The site on the ribonuclease VapC, from an unclassified member of the Lentisphaerota, confronts an antibody with two kinds of chemistry. Its helices expose nonpolar side chains among charges of both signs, while the adjoining loops are rich in arginine. A binder must cover the nonpolar surface and also compensate the charged groups it removes from water.

Target sequence: MGHVRPERTPGNTTRMMMLDTNFLIAVEQPGSDADLRLRSWLDDDRRIGVCSIVWTEYLCGPLSPVKISAADAMIRWKEPFVVSDAAIAARLFNASGRHRGTLTDCMIAAVAIRCSATLATLNVDDFRAFTAHGLKLA

Starting antibody Fv: VH: EVQLVESGGGLVQPGGSLRLSCAASGFHIEYHFLNWVRQAPGKGLEWVSYIIDFIDYIYYADSVKGRFTISRDNAKNSLYLQMNSLRAEDTAVYYCAREERITNYSDPFAHWGQGTLVTVSS VL: DIQLTQSPSSLSASVGDRVTITCQASQDIDYDLNWYQQKPGKAPKLLIYDADYLHTGVPSRFSGSGSGTDFTFTISSLQPEDIATYYCQQYRSPRSWTFGGGTKVEIK

In silico complex, binder last:
């Protein structure tokens, strides 16, 4: 194990694709639209990441240790949800009507906004309102 | 503990073929990002190819695309490089290298084999 | 894609000297740069990752610094066992992972 180092925001993540949980699961089906889109982003030299909230949701699924390890290897970047994201997430939540059950989506969007990354999701409608606040959607 | 052992190098004529093997021990190759990296005699290091096991994604450097094929056998814990249509410029020591996830942003090549020499003689 | 230019290509120095090697990237790579040591006839060995973090077991006389496009590798007091070629390597982009041309370090 290397040195423990201070957390830092990557300096240039504008080419990074952050995956939502449903997208990451869908990638596992060969030939699916998600699979083909992910391959095109890898061909275009995009870095693939998730935020810690999405990683948590993925790990809660009925996954084998082999599947978890293979996914972990592919996802080069797991971005933590940090205190500065809380303010962004709260702003998104308040601006979109404080609907029950949307806080997790607000948190996911907040990390993507902070990183200037593009969010990939199968449920575009769940995130569409956040594009007015800086979220980029694939 | 972590070991990578390359084999299959040798002398081959231009246009010929060779198949390199990388036997891994101390870890399971399906859990890690494995790469081929080569070094021409007296020259620097050049990345060749890698494979992402999760979605079976493969990428090649332009210099070898269409001529080299990377593959793996998880049951034998081995990575392979099939080299066809070999050229003099493919002469190099070929290393198998494993990335190590150190941080959320850092995956350096922390584990290397000792390499296998391929000589393409005209 | 991303080119790395190392300077100098070779150098000779005395035991105890401070040795400095530079690596310049053709575009901003943030901190995504590693340094490797390769002794004659051996595989490369990771020394420094993320521009300035020392890998486990690497002597403290080795260090790195820089970000963006300009990076420096330093041996604070050159030892006889440091005869090697040193390479920088960027990992910003998997498709275009590149190594610098190397710097050969010799003892006078």
């Amino acid at each position: 194990m290397g040195h423990v180092r201070p957390e830092r925001t990557p300096g240039n993540t504008t080419r990074m694709m952050m995956l939502d949980t449903n997208f990451l699961i869908a990638v596992e089906q060969p030939g699916s639209d998600a699979d083909l889109r992910l391959r095109s982003w890898l061909d275009d030299d995009r870095r693939i990441g998730v935020c810690s909230i999405v990683w948590t949701e993925y790990l809660c699924g009925p996954l084998s240790p082999v599947k978890i390890s293979a996914a972990d290897a592919m996802i080069r970047w797991k971005e933590p949800f940090v205190v500065s994201d809380a303010a962004i997430a709260a702003r998104l939540f308040n601006a979109s009507g404080r609907h029950r059950g949307t806080l997790t989506d607000c948190m996911i969007a907040a990390v993507a906004i902070r990183c200037s990354a593009t969010l990939a999701t199968l449920n575009v409608d769940d995130f569409r309102a956040f594009t007015a606040h800086g979220l980029k959607l694939a | 503990e972590v070991q990578l052992v390359e084999s299959g190098g040798g002398l081959v004529q231009p246009g010929g073929s060779l198949r390199l093997s990388c036997a891994a021990s101390g870890f399971h190759i399906e859990y890690h990002f494995l790469n081929w990296v080569r070094q021409a005699p007296g020259k620097g290091l050049e990345w060749v190819s890698y494979i992402i096991d999760f979605i079976d994604y493969i990428y090649y450097a332009d210099s070898v695309k269409g001529r080299f094929t990377i593959s793996r056998d998880n049951a034998k814990n081995s990575l392979y490089l099939q080299m066809n249509s070999l050229r003099a410029e493919d002469t190099a020591v070929y290393y198998c290298a494993r990335e190590e996830r150190i941080t959320n942003y850092s995956d350096p090549f922390a584990h290397w084999g000792q390499g296998t020499l391929v000589t393409v003689s005209s | 894609d991303i080119q790395l230019t190392q300077s100098p290509s070779s150098l000779s120095a005395s035991v105890g000297d401070r040795v400095t090697i530079t690596c310049q990237a053709s575009q901003d790579i943030d901190y995504d740069l590693n340094w490797y040591q390769q002794k004659p006839g051996k595989a490369p060995k990771l020394l420094i990752y993320d521009a300035d973090y020392l890998h486990t077991g690497v002597p403290s006389r080795f260090s790195g610094s820089g970000s963006g496009t300009d990076f420096t590798f330093t041996i604070s007091s050159l030892q006889p066992e440091d005869i090697a070629t040193y390479y920088c390597q960027q990992y910003r982009s998997p498709r275009s992972w590149t190594f610098g041309g190397g710097t050969k370090v010799e003892i006078k």

All structures and effects described here are computed predictions, with no experimental confirmation. Residues are numbered sequentially along each chain, and each mutant is built from and compared with the incumbent, the best design so far.

## Heavy-chain I55F

Heavy-chain I55, in CDR-H2, lies against target L38, R39 and M74, and its backbone hydrogen-bonds to R39. Substitution with phenylalanine is predicted to be strongly deleterious, and the starting design remains the incumbent. The mutant cannot be placed reliably on the target, so its contacts are unknown. A rigid aromatic ring may be too bulky for this space between helices.

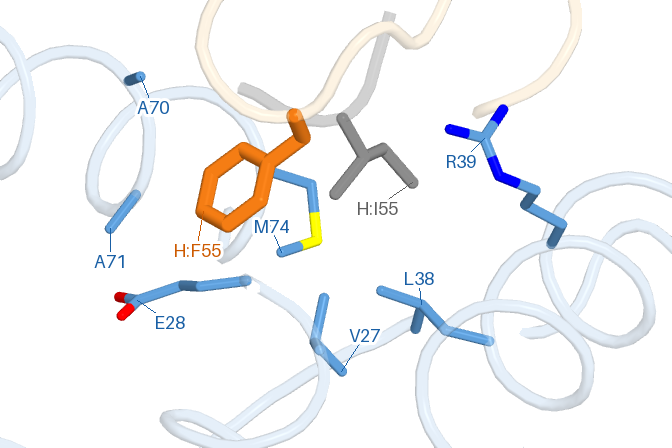
Heavy-chain I55F near target L38, R39 and M74, with the old side chain in gray, the new one in orange and target residues in blue. Here and below, any dashes link polar atoms that lie close in one sampled model; some don't hold up in repeat predictions, and the text doesn't count them.

## Heavy-chain N104K

In CDR-H3, heavy-chain N104 forms a hydrogen bond with the backbone of target K78. The lysine mutant is a far poorer predicted binder and is discarded. No dependable model of its complex emerges. Lysine plausibly sacrifices the short amide's hydrogen bond while bringing a positive charge toward a target lysine.

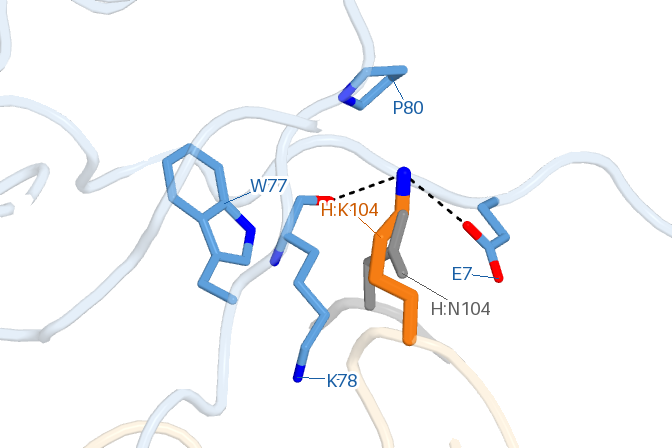
Heavy-chain N104K with target E7, W77, K78 and P80.

## Heavy-chain D53P

Heavy-chain D53 sits in CDR-H2 without any persistent contact with the target. Proline here gives a far better predicted binder, which becomes the incumbent.

The proline ring rests on target A70 and A73. Elsewhere, light-chain R92 gains contact with target R47, while heavy-chain R101 and Y105 lose hydrogen bonds to target I75 and W77, respectively. The likely benefit is that a compact nonpolar ring suits two alanine methyl groups, which offer nothing to a carboxylate. Proline may also stiffen the loop in a useful shape.

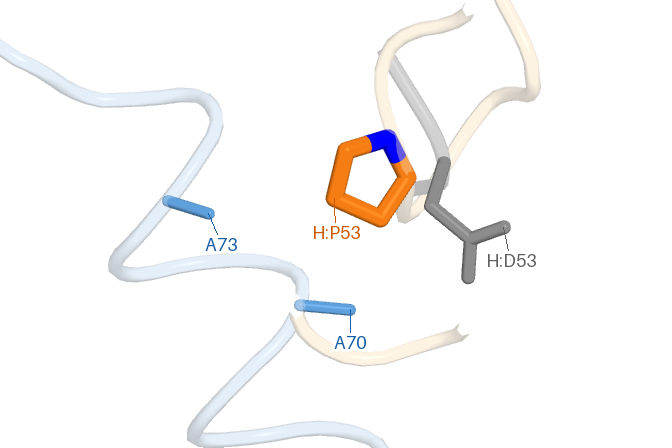
Heavy-chain D53P beside target A70 and A73.

## Heavy-chain Y31E

Heavy-chain Y31, in CDR-H1, leans on target V66 and S69. The change to glutamate is predicted to be beneficial and is carried forward. Glutamate touches the same residues, so the contacts alone do not explain the gain. Its charge may complement a generally basic site while its methylene groups preserve the packing.

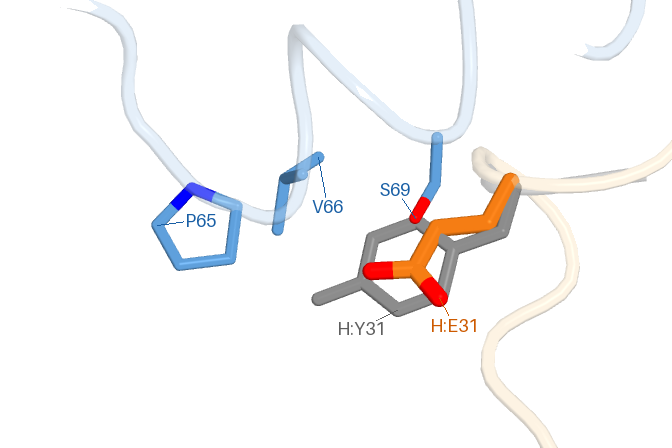
Heavy-chain Y31E with target P65, V66 and S69.

## Light-chain Y53N

Light-chain Y53, in CDR-L2, packs against target R5. Asparagine is predicted to be neutral, and the incumbent keeps tyrosine. The smaller residue only grazes target H3 and R5, and other binder residues lose contacts with target R8, P10 and G11. These particular contacts with the N-terminal loop appear to contribute little.

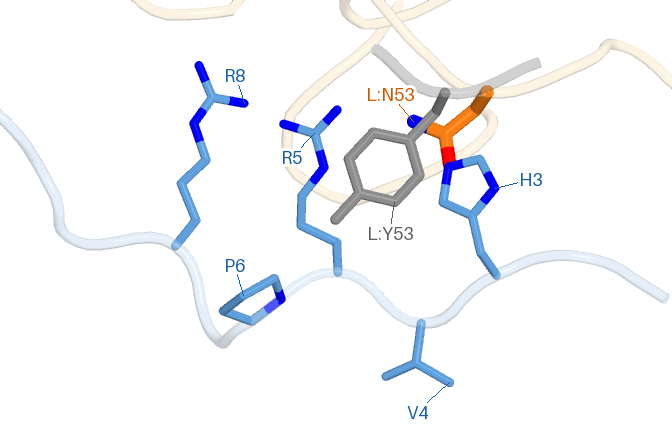
Light-chain Y53N near target H3, R5 and R8.

## Heavy-chain I55L

Heavy-chain I55, still in contact with target L38, R39 and M74, is now exchanged for its isomer leucine. The substitution is predicted to be harmless but brings no gain, so it is not kept.

Leucine retains target M74 and reaches V27, giving up L38 and R39. Nearby, heavy-chain Y57 trades its hydrogen bond with the side chain of target D43 for bonds to target D35. Taken with the phenylalanine result, this suggests that the position accommodates aliphatic residues of similar size more readily than a larger ring.

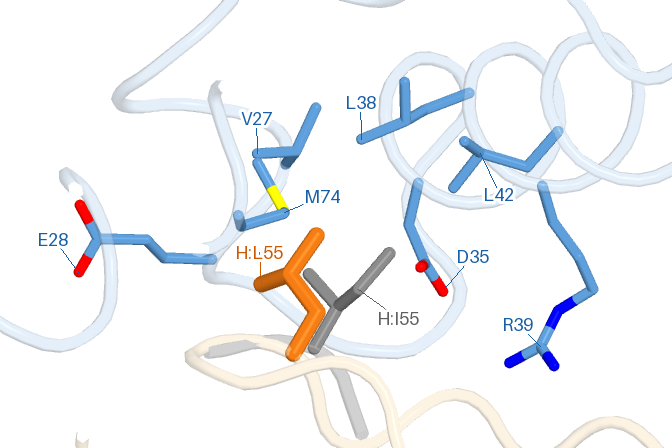
Heavy-chain I55L among target V27, L38, R39 and M74.

## Heavy-chain F54L

Heavy-chain F54 spreads from CDR-H2 across target L24, E28, K67, A70, A71 and M74. The leucine mutant is an equivalent predicted binder, and the incumbent stands. Leucine loses target L24 and K67 but holds the rest, and heavy-chain E99 gains a salt bridge to target R76. Nonpolar coverage of the middle of this patch seems to matter more than aromaticity.

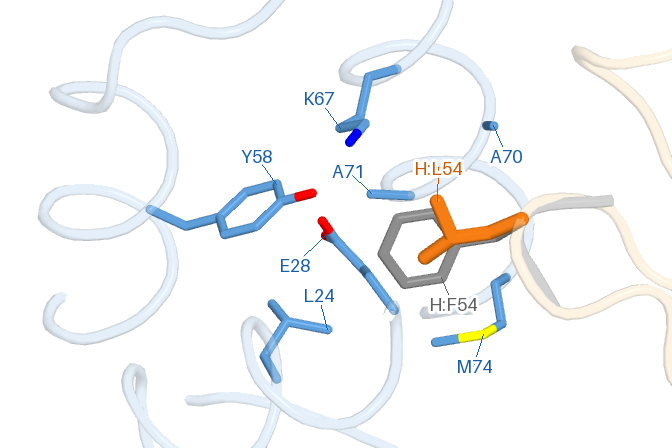
Heavy-chain F54L with target L24, E28, K67, A70, A71 and M74.

## Heavy-chain Y57L/D107I with light-chain Y53S

Heavy-chain Y57, in CDR-H2, contacts target R39 and L42 and hydrogen-bonds to D43. Heavy-chain D107, in CDR-H3, forms a salt bridge with target R76, and light-chain Y53 lies against target R5. Together the substitutions are predicted to be neutral, and the mutant is set aside.

Both new heavy-chain residues keep the packing but lose the polar bonds, while the light-chain serine makes no lasting contact. New interactions may compensate, including a hydrogen bond from heavy-chain Y59 to target D43 and a salt bridge from light-chain D30 to target R47. The individual effects cannot be separated.

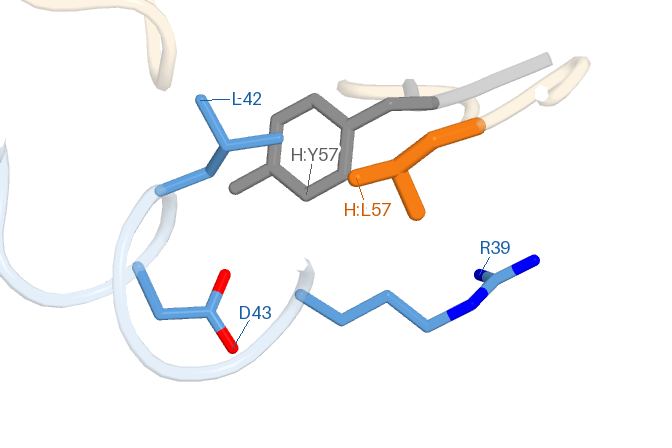
Heavy-chain Y57L beside target R39, L42 and D43.

## Light-chain D30S

Light-chain D30, in CDR-L1, hydrogen-bonds to the backbone of target G11. Serine is predicted to be neither helpful nor harmful, so aspartate stays. The serine has no stable partner, although heavy-chain N104 picks up contacts with target E7 and K78. The lost bond is probably either minor or offset by these additions.

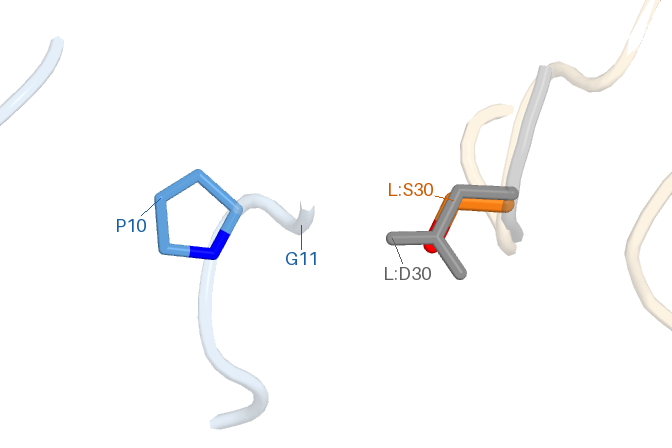
Light-chain D30S near target P10 and G11.

## Heavy-chain D107I with light-chain Y91D/R92Y

Heavy-chain D107 pairs with target R76, which light-chain Y91 in CDR-L3 only brushes. Light-chain R92 lies against target R47, placing like charges close together. This combination yields a better predicted binder, and all three substitutions enter the incumbent.

Light-chain D91 forms a salt bridge with target R5, and the backbone of light-chain Y92 hydrogen-bonds to target R47. Heavy-chain I107 has no consistent contact, and heavy-chain R101 gains hydrogen bonds to target S69. A new charge pair and relief of arginine repulsion are plausible reasons for the improvement, but no mutant isolates any of the three substitutions.

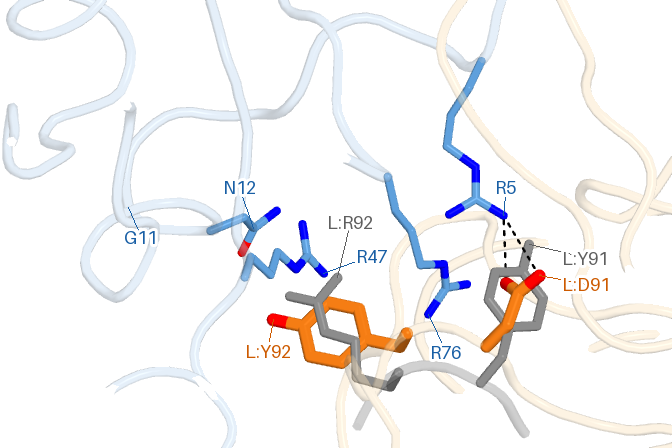
Light-chain Y91D/R92Y with target R5, N12, R47 and R76.

## Light-chain D30L

In the new incumbent, light-chain D30 makes a salt bridge with target R8 and a hydrogen bond with target N12. Leucine is predicted to be neutral and is not adopted. It settles against target T9 and N12, and light-chain D32 also loses its salt bridge to target R8. As with serine, the result suggests that this position does not need a charge.

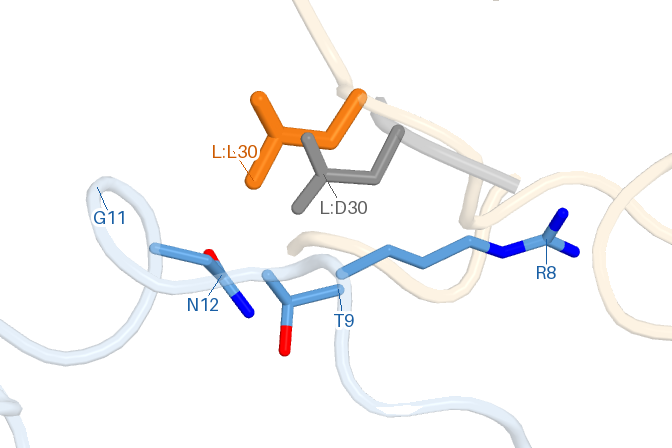
Light-chain D30L alongside target R8, T9 and N12.

## Heavy-chain H28T

Heavy-chain H28, in CDR-H1, has no regular partner on the target. Threonine produces a comparable predicted binder, leaving the incumbent unchanged. It likewise makes no sustained contact. Although a few interactions shift elsewhere, the position probably lies too far from the target for this exchange to matter.

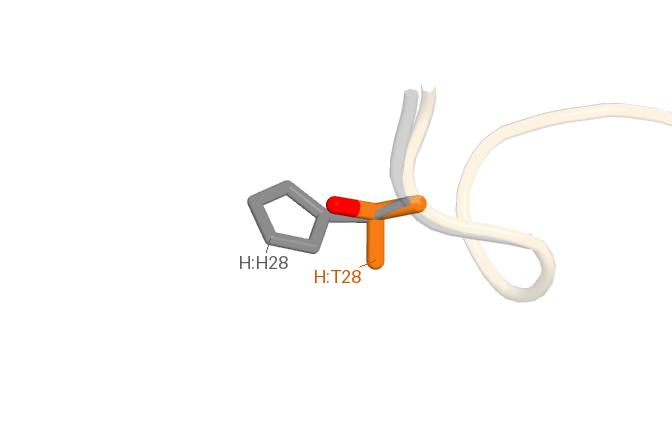
Heavy-chain H28T, with no target residue close enough to be drawn.

## Heavy-chain F33I/F54L/F109I

Heavy-chain F33, in CDR-H1, touches target R76. Heavy-chain F54 covers the helical patch around target A70 and M74, while heavy-chain F109, in CDR-H3, does not steadily engage the target. Removing all three rings is predicted to be harmless, though without advantage, and the phenylalanines are retained.

The antibody shifts on the target. Heavy-chain I33 meets target A73, heavy-chain L54 keeps most of the patch but loses target L24 and V27, and heavy-chain I109 stays unengaged. The interface apparently adjusts to smaller nonpolar residues, consistent with heavy-chain F54L alone.

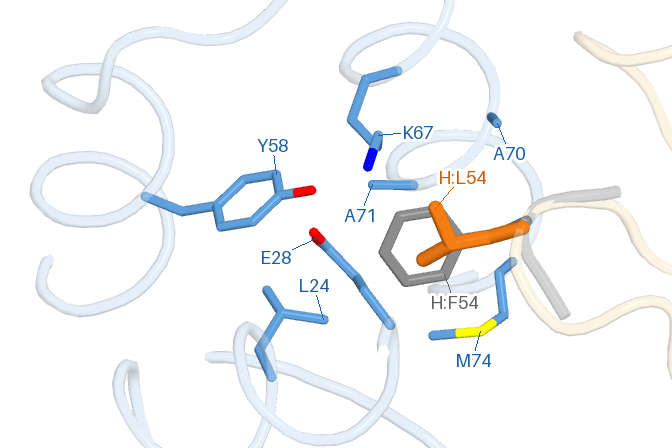
Heavy-chain F54L in the triple mutant, with target L24, E28, A70 and M74.

## Heavy-chain T103Q

Heavy-chain T103, in CDR-H3, hydrogen-bonds to the backbone of target G2 and H3 and touches V4. The predicted effect of glutamine is neutral, so threonine remains. Glutamine makes no stable contact, and neighboring heavy-chain I102 and N104 also lose interactions with the target's N-terminus. That segment may be too flexible to contribute much, or gains elsewhere, such as heavy-chain F54 reaching target Y58, may compensate.

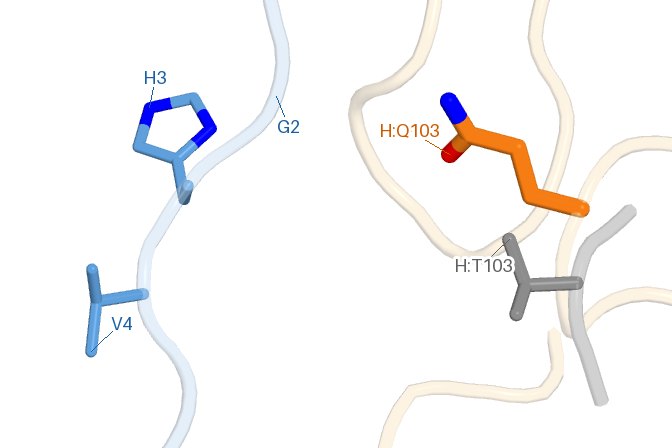
Heavy-chain T103Q with target G2, H3 and V4.

## The resulting design and what the target favors

The best design overall carries heavy-chain Y31E/D53P/D107I and light-chain Y91D/R92Y. It is a far better predicted binder than the starting Fv, and its interface is modelled with confidence.

Final sequence: VH: EVQLVESGGGLVQPGGSLRLSCAASGFHIEEHFLNWVRQAPGKGLEWVSYIIPFIDYIYYADSVKGRFTISRDNAKNSLYLQMNSLRAEDTAVYYCAREERITNYSIPFAHWGQGTLVTVSS VL: DIQLTQSPSSLSASVGDRVTITCQASQDIDYDLNWYQQKPGKAPKLLIYDADYLHTGVPSRFSGSGSGTDFTFTISSLQPEDIATYYCQQDYSPRSWTFGGGTKVEIK

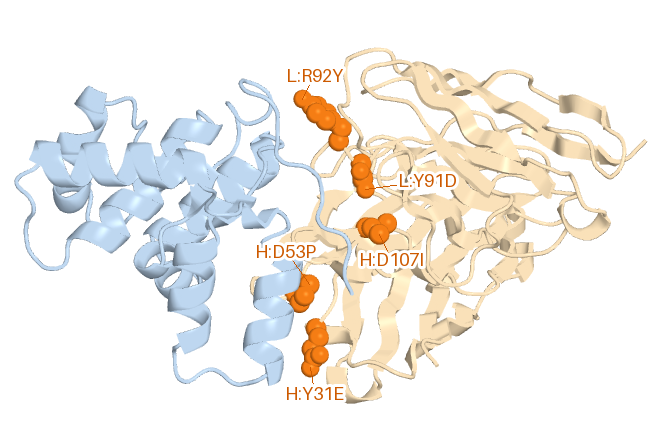
The whole final complex, with the target in pale blue, the binder in pale orange and side chains that differ from the start as orange spheres.

On the helices, the predictions favor a closely fitted nonpolar CDR-H2. That means proline at heavy-chain 53 against target A70 and A73, phenylalanine or leucine at heavy-chain 54, and isoleucine or leucine at heavy-chain 55 against target M74. Beside this patch, glutamate is preferred to tyrosine at heavy-chain 31. Heavy-chain R101 pairs with target D72, and heavy-chain Y105 lies against target R5, R76 and W77, though neither is tested by substitution.

Along the basic loops, the predictions favor an acidic light-chain surface. Light-chain D32, D50 and D91 surround target R5, and an uncharged light-chain Y92 sits by target R47, with the caveat that Y91D/R92Y is assessed only together with heavy-chain D107I. At heavy-chain 104, the short, neutral asparagine is favored beside target K78. Heavy-chain 28 and 103 and light-chain 30 and 53 tolerate the alternatives tried. The changes that the predictions most clearly disfavor are a bulky phenylalanine at heavy-chain 55 and a positively charged lysine at heavy-chain 104.